Client: This site on a Cytobacillus sulfotransferase family protein mixes greasy side chains with charged ones across helices, strands and loops. How can a nanobody cover it while compensating polar groups for the water they lose?

The target: MTKRMPEIVAKNMMMPFYIPLFSTNFPYVLLWVPKNGCTIVNKWFMYHIGAAGDLSQLNVEMTHNYREFVLRKRSGYDVELKEELLNGEKPIVKIVRNPYRRAVSSFYHALSGDWLIKQLGSTVLEGMSFTSYLLKLKSFGESIHELDKHIAPQYTIGEEQTPIHYVRLENLQHELMDLERIAGLKASPMNEIARSSHHFSSRMKLEGDYANRVISFVYDEDLPTVNSLLNEETKALVEEIFAVDLHFYGYKLGEY

The starting nanobody, numbered sequentially: QVQLQESGGGLVQAGGSLRLSCAASGTTVSISNMGWYRQAPGKERELVASILTGGYKVYADSVKGRFTISRDNAKNTVYLQMNSLKPEDTAVYYCAVSEFGRPRGGTLEVYWGQGTQVTVSS

Here is the predicted structure of the unmutated complex.
Amino acid sequence: MTKRMPEIVAKNMMMPFYIPLFSTNFPYVLLWVPKNGCTIVNKWFMYHIGAAGDLSQLNVEMTHNYREFVLRKRSGYDVELKEELLNGEKPIVKIVRNPYRRAVSSFYHALSGDWLIKQLGSTVLEGMSFTSYLLKLKSFGESIHELDKHIAPQYTIGEEQTPIHYVRLENLQHELMDLERIAGLKASPMNEIARSSHHFSSRMKLEGDYANRVISFVYDEDLPTVNSLLNEETKALVEEIFAVDLHFYGYKLGEY
Amino acid sequence: QVQLQESGGGLVQAGGSLRLSCAASGTTVSISNMGWYRQAPGKERELVASILTGGYKVYADSVKGRFTISRDNAKNTVYLQMNSLKPEDTAVYYCAVSEFGRPRGGTLEVYWGQGTQVTVSS
């Protein structure tokens, strides 16, 4: 029987900390990437496998704990998932996001914690501008794919070698409902599932030209909007750095 | 441009069998999600069986063990073998197709056939 992908590609999809969501009784294998609606996608998965319980009580920490300490610790999970990726019949689904919007979300994530921002040459107290953040990312060249997935491109090396259905975060609820209909899954209470989620959006109020303004989470209570960080220079940098995401996932240049 | 032609419906006694066929043009069944749905009078349309891209099969609980979905890629045709038919299986049966987005994603379009009547007499 011909494998549907090379073993190295399946290994790339099964990266530590970002292991695909899989269950025998679920009709899809879900590939997820940080900053691409992970909480909603995890709640949706948990609902359909009967692990969600009372959705009104299900929070970000509970979804993380289920994935990391229940799901992936189940005996045989990695072996069964690998077999499904290589030889299975379940469609592989990946949630992707507009690279301009994701770059801003990743920038704010990097500013929020010492671990990541120190690798970019700064501290939480010093902060960074969006322009200097992007220039630092550009300096990694091809090694950008080895960075933490919160800031690395969404593309997984080799994923073009197997059919994958892409779900866009910008239309996530509608597209998840489509997957329910096609596979005969019970319609989920999407309003409850989607209620999680807006880490930085309530703070993103500043309009203007902020791409070169140094931003620090310690000192800045209000944050620039996506439009206030994207000018001709920073859009060009996003387009250069995340060219593979724009091209491969079919996002139009300049549209966010 | 996508066209679905259903055939094989009719009147059958309870306990009997029928095989529905759905010939497709303008789409390739081997890389599509193909499904059979049914709608009884006064009820909403419901999924009966689906064969997803890659070959994964899904069945409604009410038909598991009695109905089998399959496809013939050479004939670009999907089948629903219905055995042990019951009066409650009486409905108009519709073939439907959708293609998952190419590598670049997209909204799923669903195309429907005209339907074929299945009547199961007691």
């Amino acid at each position: 029987m011909t494998k549907r992908m090379p073993e190295i590609v399946a290994k790339n999809m099964m990266m530590p900390f970002y292991i695909p969501l899989f269950s025998t009784n679920f009709p899809y294998v879900l590939l997820w990437v940080p900053k691409n609606g992970c909480t909603i996608v995890n709640k949706w998965f948990m609902y359909h496998i009967g692990a969600a319980g009372d959705l009104s009580q299900l929070n970000v920490e509970m979804t993380h704990n289920y994935r990391e300490f229940v799901l992936r610790k189940r005996s045989g999970y990695d072996v069964e998932l690998k077999e499904e990726l290589l030889n299975g019949e379940k469609p592989i689904v990946k949630i992707v996001r507009n690279p301009y919007r994701r770059a801003v979300s990743s920038f704010y994530h990097a500013l929020s914690g010492d671990w990541l921002i120190k690798q970019l040459g700064s501290t939480v107290l010093e902060g960074m501008s969006f322009t200097s953040y992007l220039l630092k990312l550009k300096s990694f060249g091809e090694s950008i794919h080895e960075l933490d997935k919160h800031i690395a491109p969404q593309y997984t090396i080799g994923e073009e070698q197997t059919p994958i259905h892409y779900v866009r975060l910008e239309n996530l609820q509608h597209e998840l409902m489509d997957l329910e209909r096609i596979a005969g899954l019970k319609a989920s209470p999407m309003n409850e599932i989607a209620r999680s989620s807006h880490h930085f959006s309530s703070r993103m109020k500043l309009e203007g030209d902020y791409a070169n303004r140094v931003i620090s989470f310690v000192y800045d209570e209000d944050l620039p909007t996506v439009n206030s960080l994207l000018n001709e220079e920073t859009k060009a940098l996003v387009e250069e750095i995340f060219a593979v995401d724009l091209h491969f996932y079919g996002y139009k240049l300049g549209e966010y | 441009q996508v066209q679905l032609q259903e055939s094989g419906g009719g009147l059958v006694q309870a306990g009997g069998s029928l095989r529905l066929s759905c010939a497709a043009s303008g789409t390739t069944v081997s890389i599509s999600n193909m499904g059979w749905y049914r709608q009884a009078p006064g009820k909403e349309r419901e999924l009966v069986a689906s064969i997803l891209t890659g070959g994964y099969k899904v069945y409604a609980d009410s038909v598991k063990g009695r109905f089998t979905i399959s496809r013939d890629n050479a004939k670009n045709t999907v089948y629903l073998q219905m055995n042990s038919l019951k009066p409650e299986d009486t409905a108009v049966y519709y073939c439907a197709v959708s293609e998952f987005g190419r590598p670049r994603g997209g909204t799923l379009e669903v195309y429907w056939g005209q339907g074929t009547q299945v009547t199961v007499s007691s």

Consultant: Take each round against the best design so far. All structures and outcomes here are computed, with no experiment behind them.

Client: Binder G54 grazes target E89, while binder R104 hydrogen-bonds through its backbone to target R168 and rests against Y249 and G250. How would G54L with R104Q change the interaction?

Consultant: It would weaken greatly, by prediction. No reliable pose emerges, and neither substitution can be blamed alone.

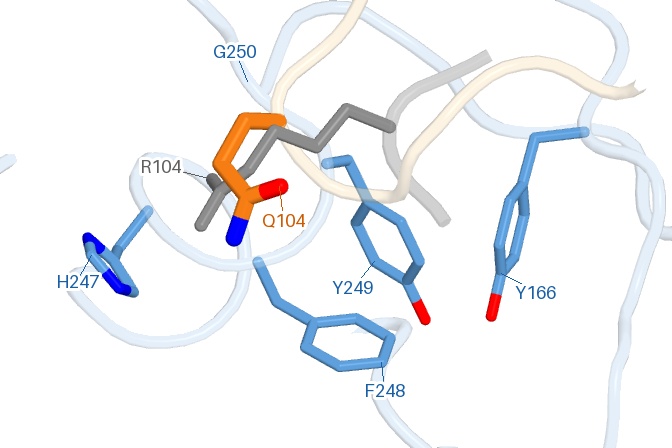
R104Q near target Y166, Y249 and G250, with the old side chain gray, the new one orange and target residues blue. Only one of the repeated predictions is pictured each time, with dashes for its possible hydrogen bonds; the text follows the consensus of the predictions, so the two can differ.

Client: Binder Y56 lies against target P27, E89 and K90. Would skipping Y56F mean missing a better binder?

Consultant: No, predicted binding declines, and the pose becomes uncertain. Phenylalanine lacks only the hydroxyl, so that group probably matters at this partly polar patch.

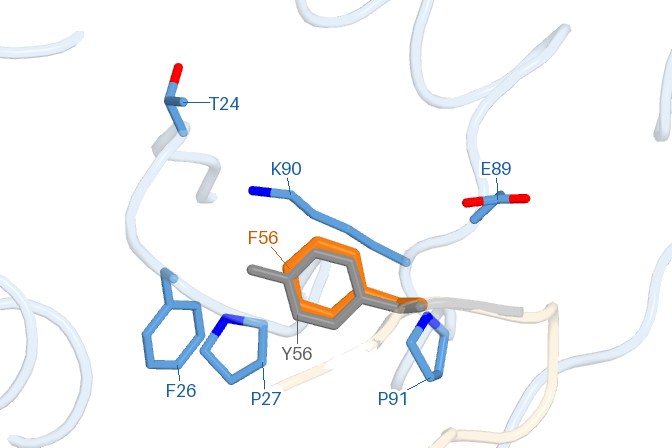
Y56F beside target P27, E89 and K90.

Client: Binder G55 brushes target E89, and binder E109 has no lasting contact. Does G55P with E109T weaken the interaction?

Consultant: Yes, sharply in the model, leaving no dependable pose. Proline may forbid a backbone shape that glycine allows, though E109T could contribute.

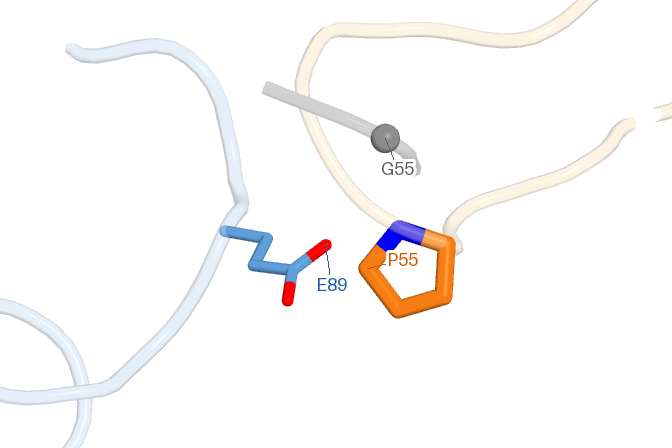
G55P beside target E89.

Client: Binder V58 sits against target A183, and binder R102 skims target I164 and Y166. Does V58T with R102G help or hurt?

Consultant: It helps predicted binding, so both carry forward. T58 keeps the packing and hydrogen-bonds to target A183's backbone, plausibly because threonine offers a hydroxyl in valine's shape. G102 grazes target Y166, while neighbouring binder P103 gains packing there and a backbone hydrogen bond to target R168. Either substitution could be responsible.

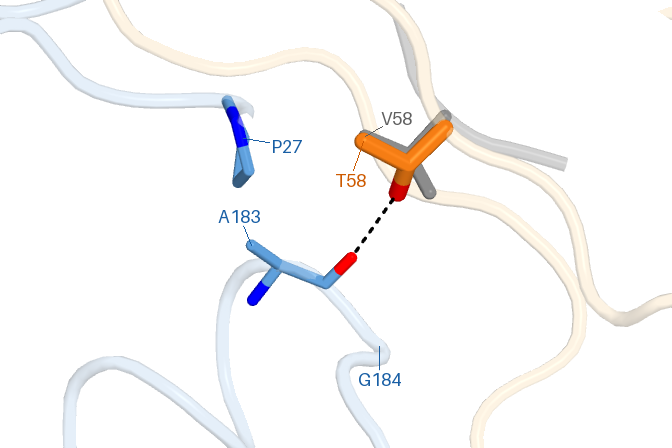
V58T near target P27, A183 and G184.

Client: Binder G55 lightly touches target E89, as binder S98 does target I182. After G55Y with S98V, does binding go down?

Consultant: Yes, predicted binding falls steeply, with no trustworthy pose. Added bulk at either position may crowd the interface.

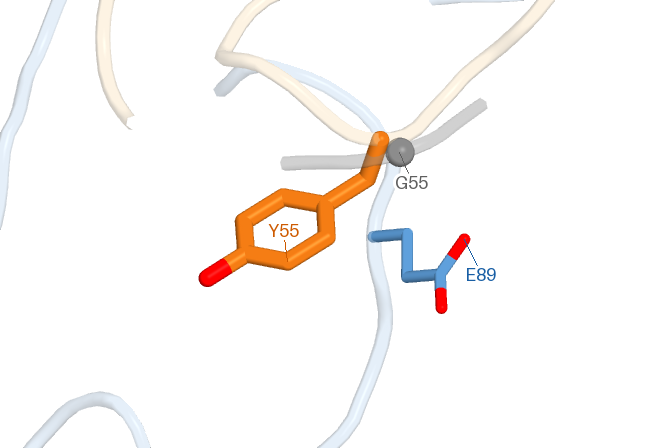
G55Y beside target E89.

Client: Binder S32, in CDR1, makes no steady contact. Is S32N an upgrade or a downgrade?

Consultant: A large predicted downgrade, without a settled pose. The contacts don't explain it.

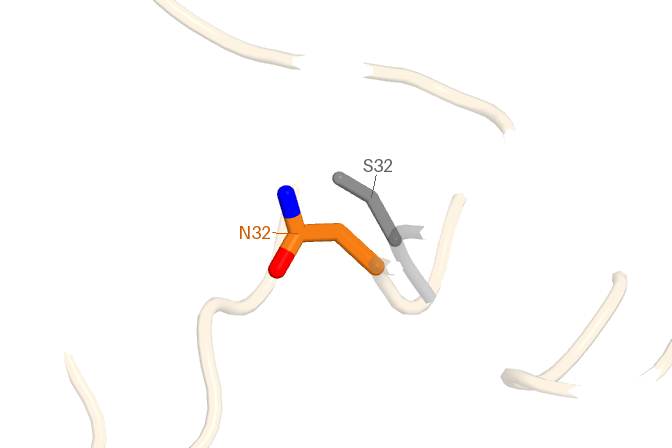
S32N, with no target residue close enough to draw.

Client: Binder R104, in CDR3, now hydrogen-bonds to target H247's backbone and leans on H247 and G250. How would R104N change things?

Consultant: It would weaken the modelled interaction. N104 only skims target R168, Y249 and G250, probably lacking arginine's reach.

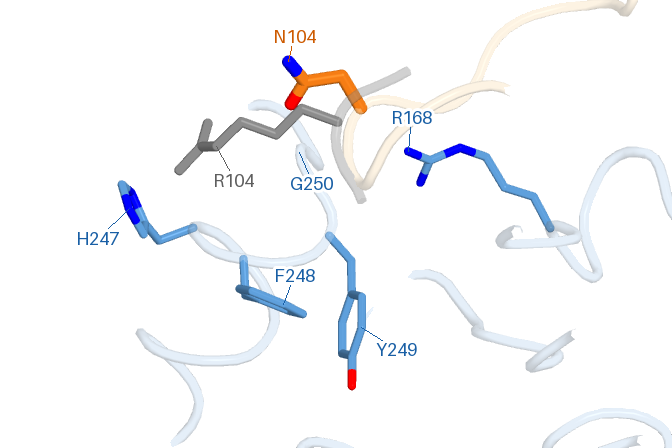
R104N near target R168, H247, Y249 and G250.

Client: Binder G54 just reaches target E89, and binder V110 grazes target R181. Would dropping G54R with V110T mean missing a better binder?

Consultant: Yes, predicted binding improves, and both stay. R54, in CDR2, hydrogen-bonds to the backbones of target E84, L85, G88 and K90 and lies along E89 through I92. Arginine likely suits the carbonyl oxygens exposed where that helix ends. T110 hydrogen-bonds to target R181, although binder Y37 loses its bond to that residue's backbone. The credit can't be divided.

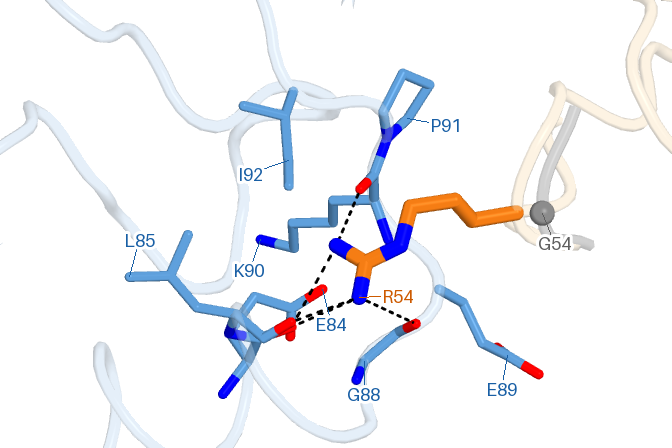
G54R among target E84, L85 and G88 through I92.

Client: Binder T107, in CDR3, has no stable contact. Does T107G weaken the interaction?

Consultant: No, the computed interaction tightens, and G107 is kept. It makes no stable contact either, so the contacts offer no explanation; perhaps the loop bends more easily.

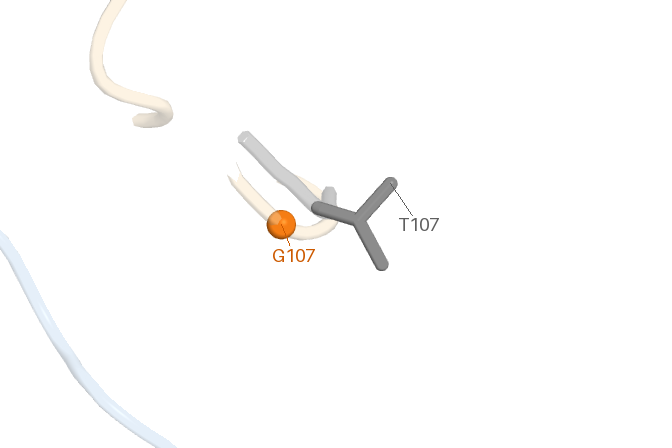
T107G, with no target residue close enough to draw.

Client: Binder S50 hydrogen-bonds to target I182's backbone, and binder G55 brushes target E89. Does S50N with G55S help or hurt?

Consultant: It hurts predicted binding badly. N50 keeps the bond and S55 adds one to target E89, but binder T58 loses its bond to target A183. The larger side chains may displace CDR2, costing more than a new hydrogen bond repays.

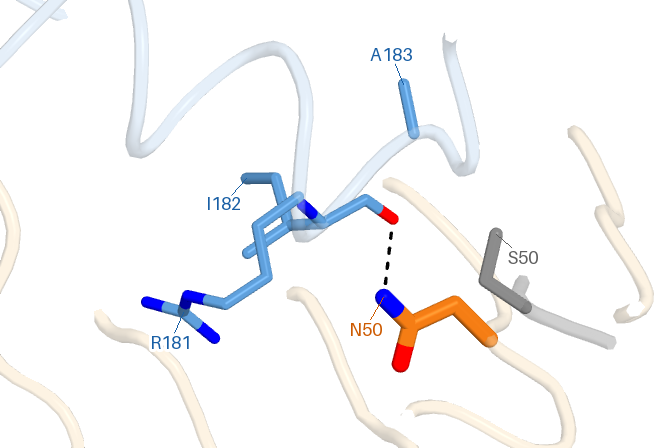
S50N beside target R181, I182 and A183.

Client: Binder L52 nestles against target P91 and I182, and binder Y56 against target P27, E89 and K90. After L52V with Y56K, does binding drop?

Consultant: Yes, the predicted drop is large, and no convincing pose remains. Shortening the leucine, losing the ring, or both may undo the packing.

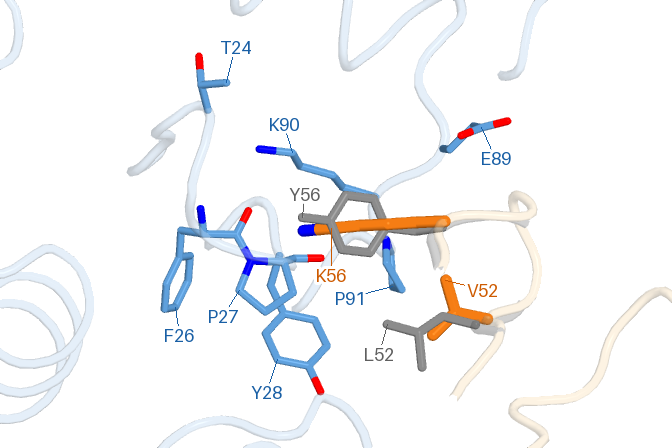
Y56K and L52V laid onto the earlier design's pose, near target P27, Y28, E89, K90 and P91.

Client: Binder Y56 covers that same patch, and binder F100 meets target P91 and H165. Is Y56L with F100Y an upgrade or a downgrade?

Consultant: A severe downgrade in the model, with the placement unresolved. Leucine may replace a flat ring poorly, or the hydroxyl added at binder position 100 may not fit.

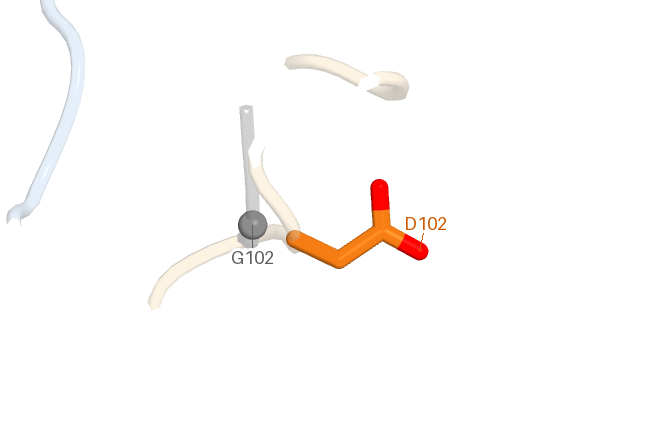
G102D, with no target residue close enough to draw.

Client: Before that pair comes a round at binder G102, which grazes target Y166. How would G102D change the interaction?

Consultant: It would weaken greatly, by prediction. The pose shifts and D102 has no steady contact. Binder P103 leaves target Y249, and binder R104 loses its hydrogen bonds to target H247. Aspartate may reshape CDR3. Neither this round nor the Y56L pair that follows it is kept.

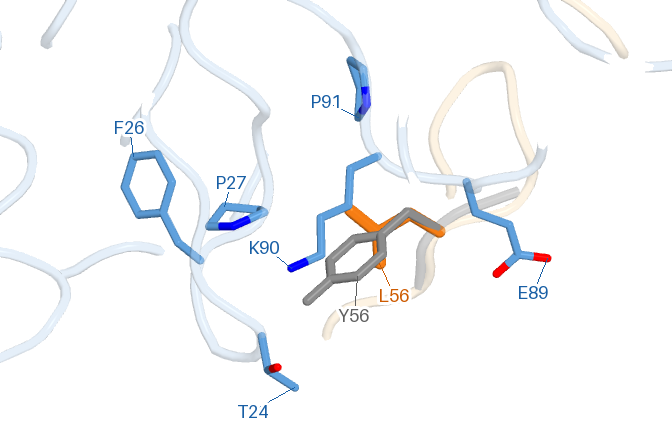
Y56L laid onto the earlier design's pose, near target P27, E89 and K90.

Client: Binder R104 hydrogen-bonds to target H247 and rests on G250, while binder G105's backbone bonds to target R168. Would omitting R104N with G105A mean missing a better binder?

Consultant: No, expected binding declines sharply. Those bonds give way to glancing contacts, N104 with target R168 and G250, and A105 with target R168. R104N is already unfavourable alone in an earlier design, and alanine may add loop strain.

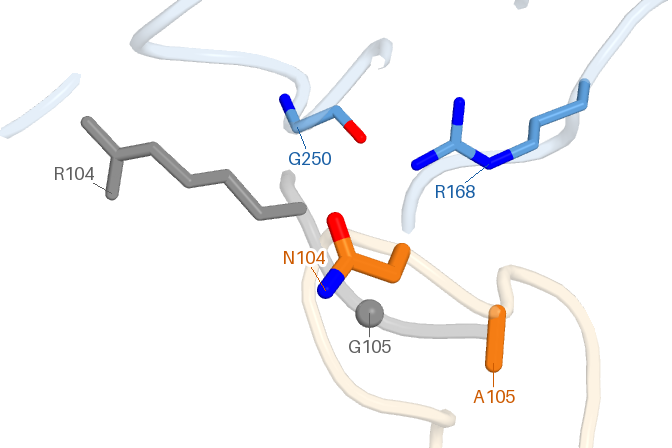
R104N and G105A near target R168 and G250, with the old binder laid onto the new pose.

Client: With binder Y56 on target P27, E89 and K90, and binder R104 bonded to target H247, does Y56V with R104Y weaken the interaction?

Consultant: Yes, heavily in the prediction, and no credible pose appears. Valine lacks the ring and tyrosine lacks arginine's charged tip, so both patches may suffer.

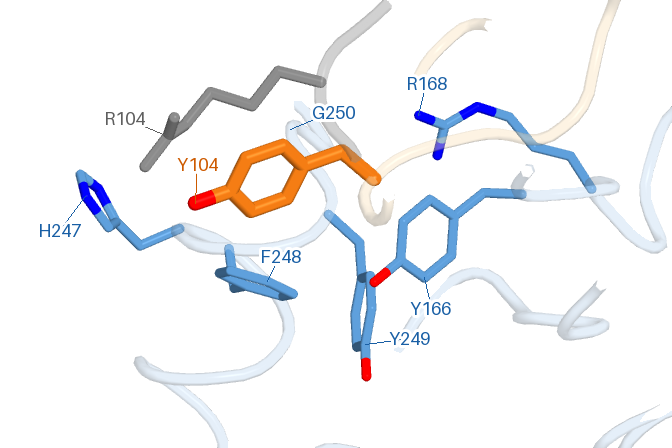
R104Y laid onto the earlier design's pose, near target R168, H247 and G250.

Client: Binder E109, in CDR3, has no persistent contact. Does E109K help or hurt?

Consultant: It helps predicted binding and is kept. K109 has no persistent contact either, and binder R104 loses some contact with target H247, so contacts don't explain the gain. Longer-range attraction to the site's acidic residues is one possibility.

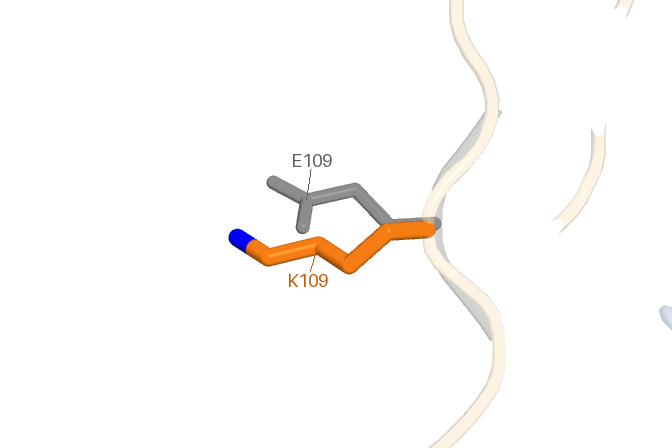
E109K, with no target residue close enough to draw.

Client: Binder I31 has no regular contact, while binder R54 bonds to the backbones of target E84, L85, G88 and K90. After I31N with R54D, does binding go down?

Consultant: Yes, modelled binding plunges, with no reliable pose. Aspartate cannot donate those hydrogen bonds and probably repels the carbonyl oxygens, though I31N may contribute.

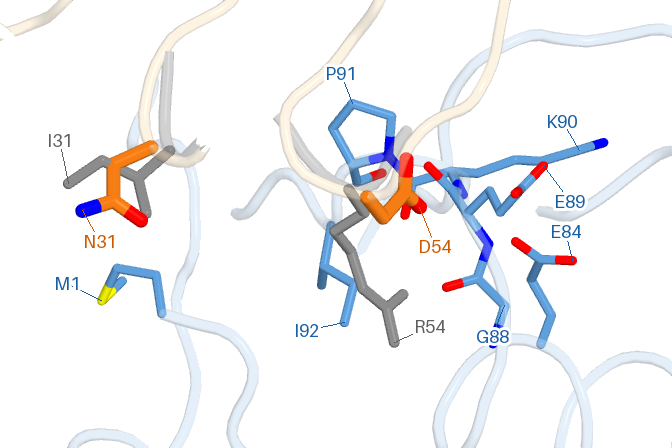
R54D and I31N laid onto the earlier design's pose, near target E84 and G88 through I92.

Client: Which design comes out best, and what does this target want?

Consultant: The best carries G54R, V58T, R102G, T107G, E109K and V110T. It has a confidently modelled interface and is predicted to bind far better than the start.

Its sequence: QVQLQESGGGLVQAGGSLRLSCAASGTTVSISNMGWYRQAPGKERELVASILTRGYKTYADSVKGRFTISRDNAKNTVYLQMNSLKPEDTAVYYCAVSEFGGPRGGGLKTYWGQGTQVTVSS

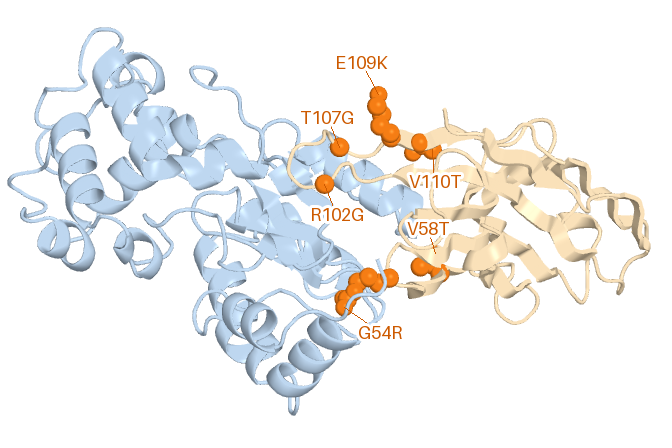
The whole final complex, with the target pale blue, the binder pale orange and side chains that differ from the start as orange spheres.

Consultant: The predictions favour hydrogen bonds to the target's backbone around a hydrophobic patch. Binder R54 reaches the target's helix end near E84 to K90, and binder R104 reaches target H247. Small hydroxyl side chains suit binder positions 50 and 58, bonding to the backbones of target I182 and A183, and position 110, bonding to target R181. Binder L52 and L108 cover target I182, binder Y56 lies across target P27, E89 and K90, and binder F100 meets target H165. The backbones of binder P103 and G105 hold target R168.

In the binder, the predictions also favour glycine at 55, 102, 105 and 107, and lysine at 109. They argue against replacing Y56, R104 or S32, enlarging G55, or putting aspartate at 54 or 102, though several of these preferences rest only on paired substitutions.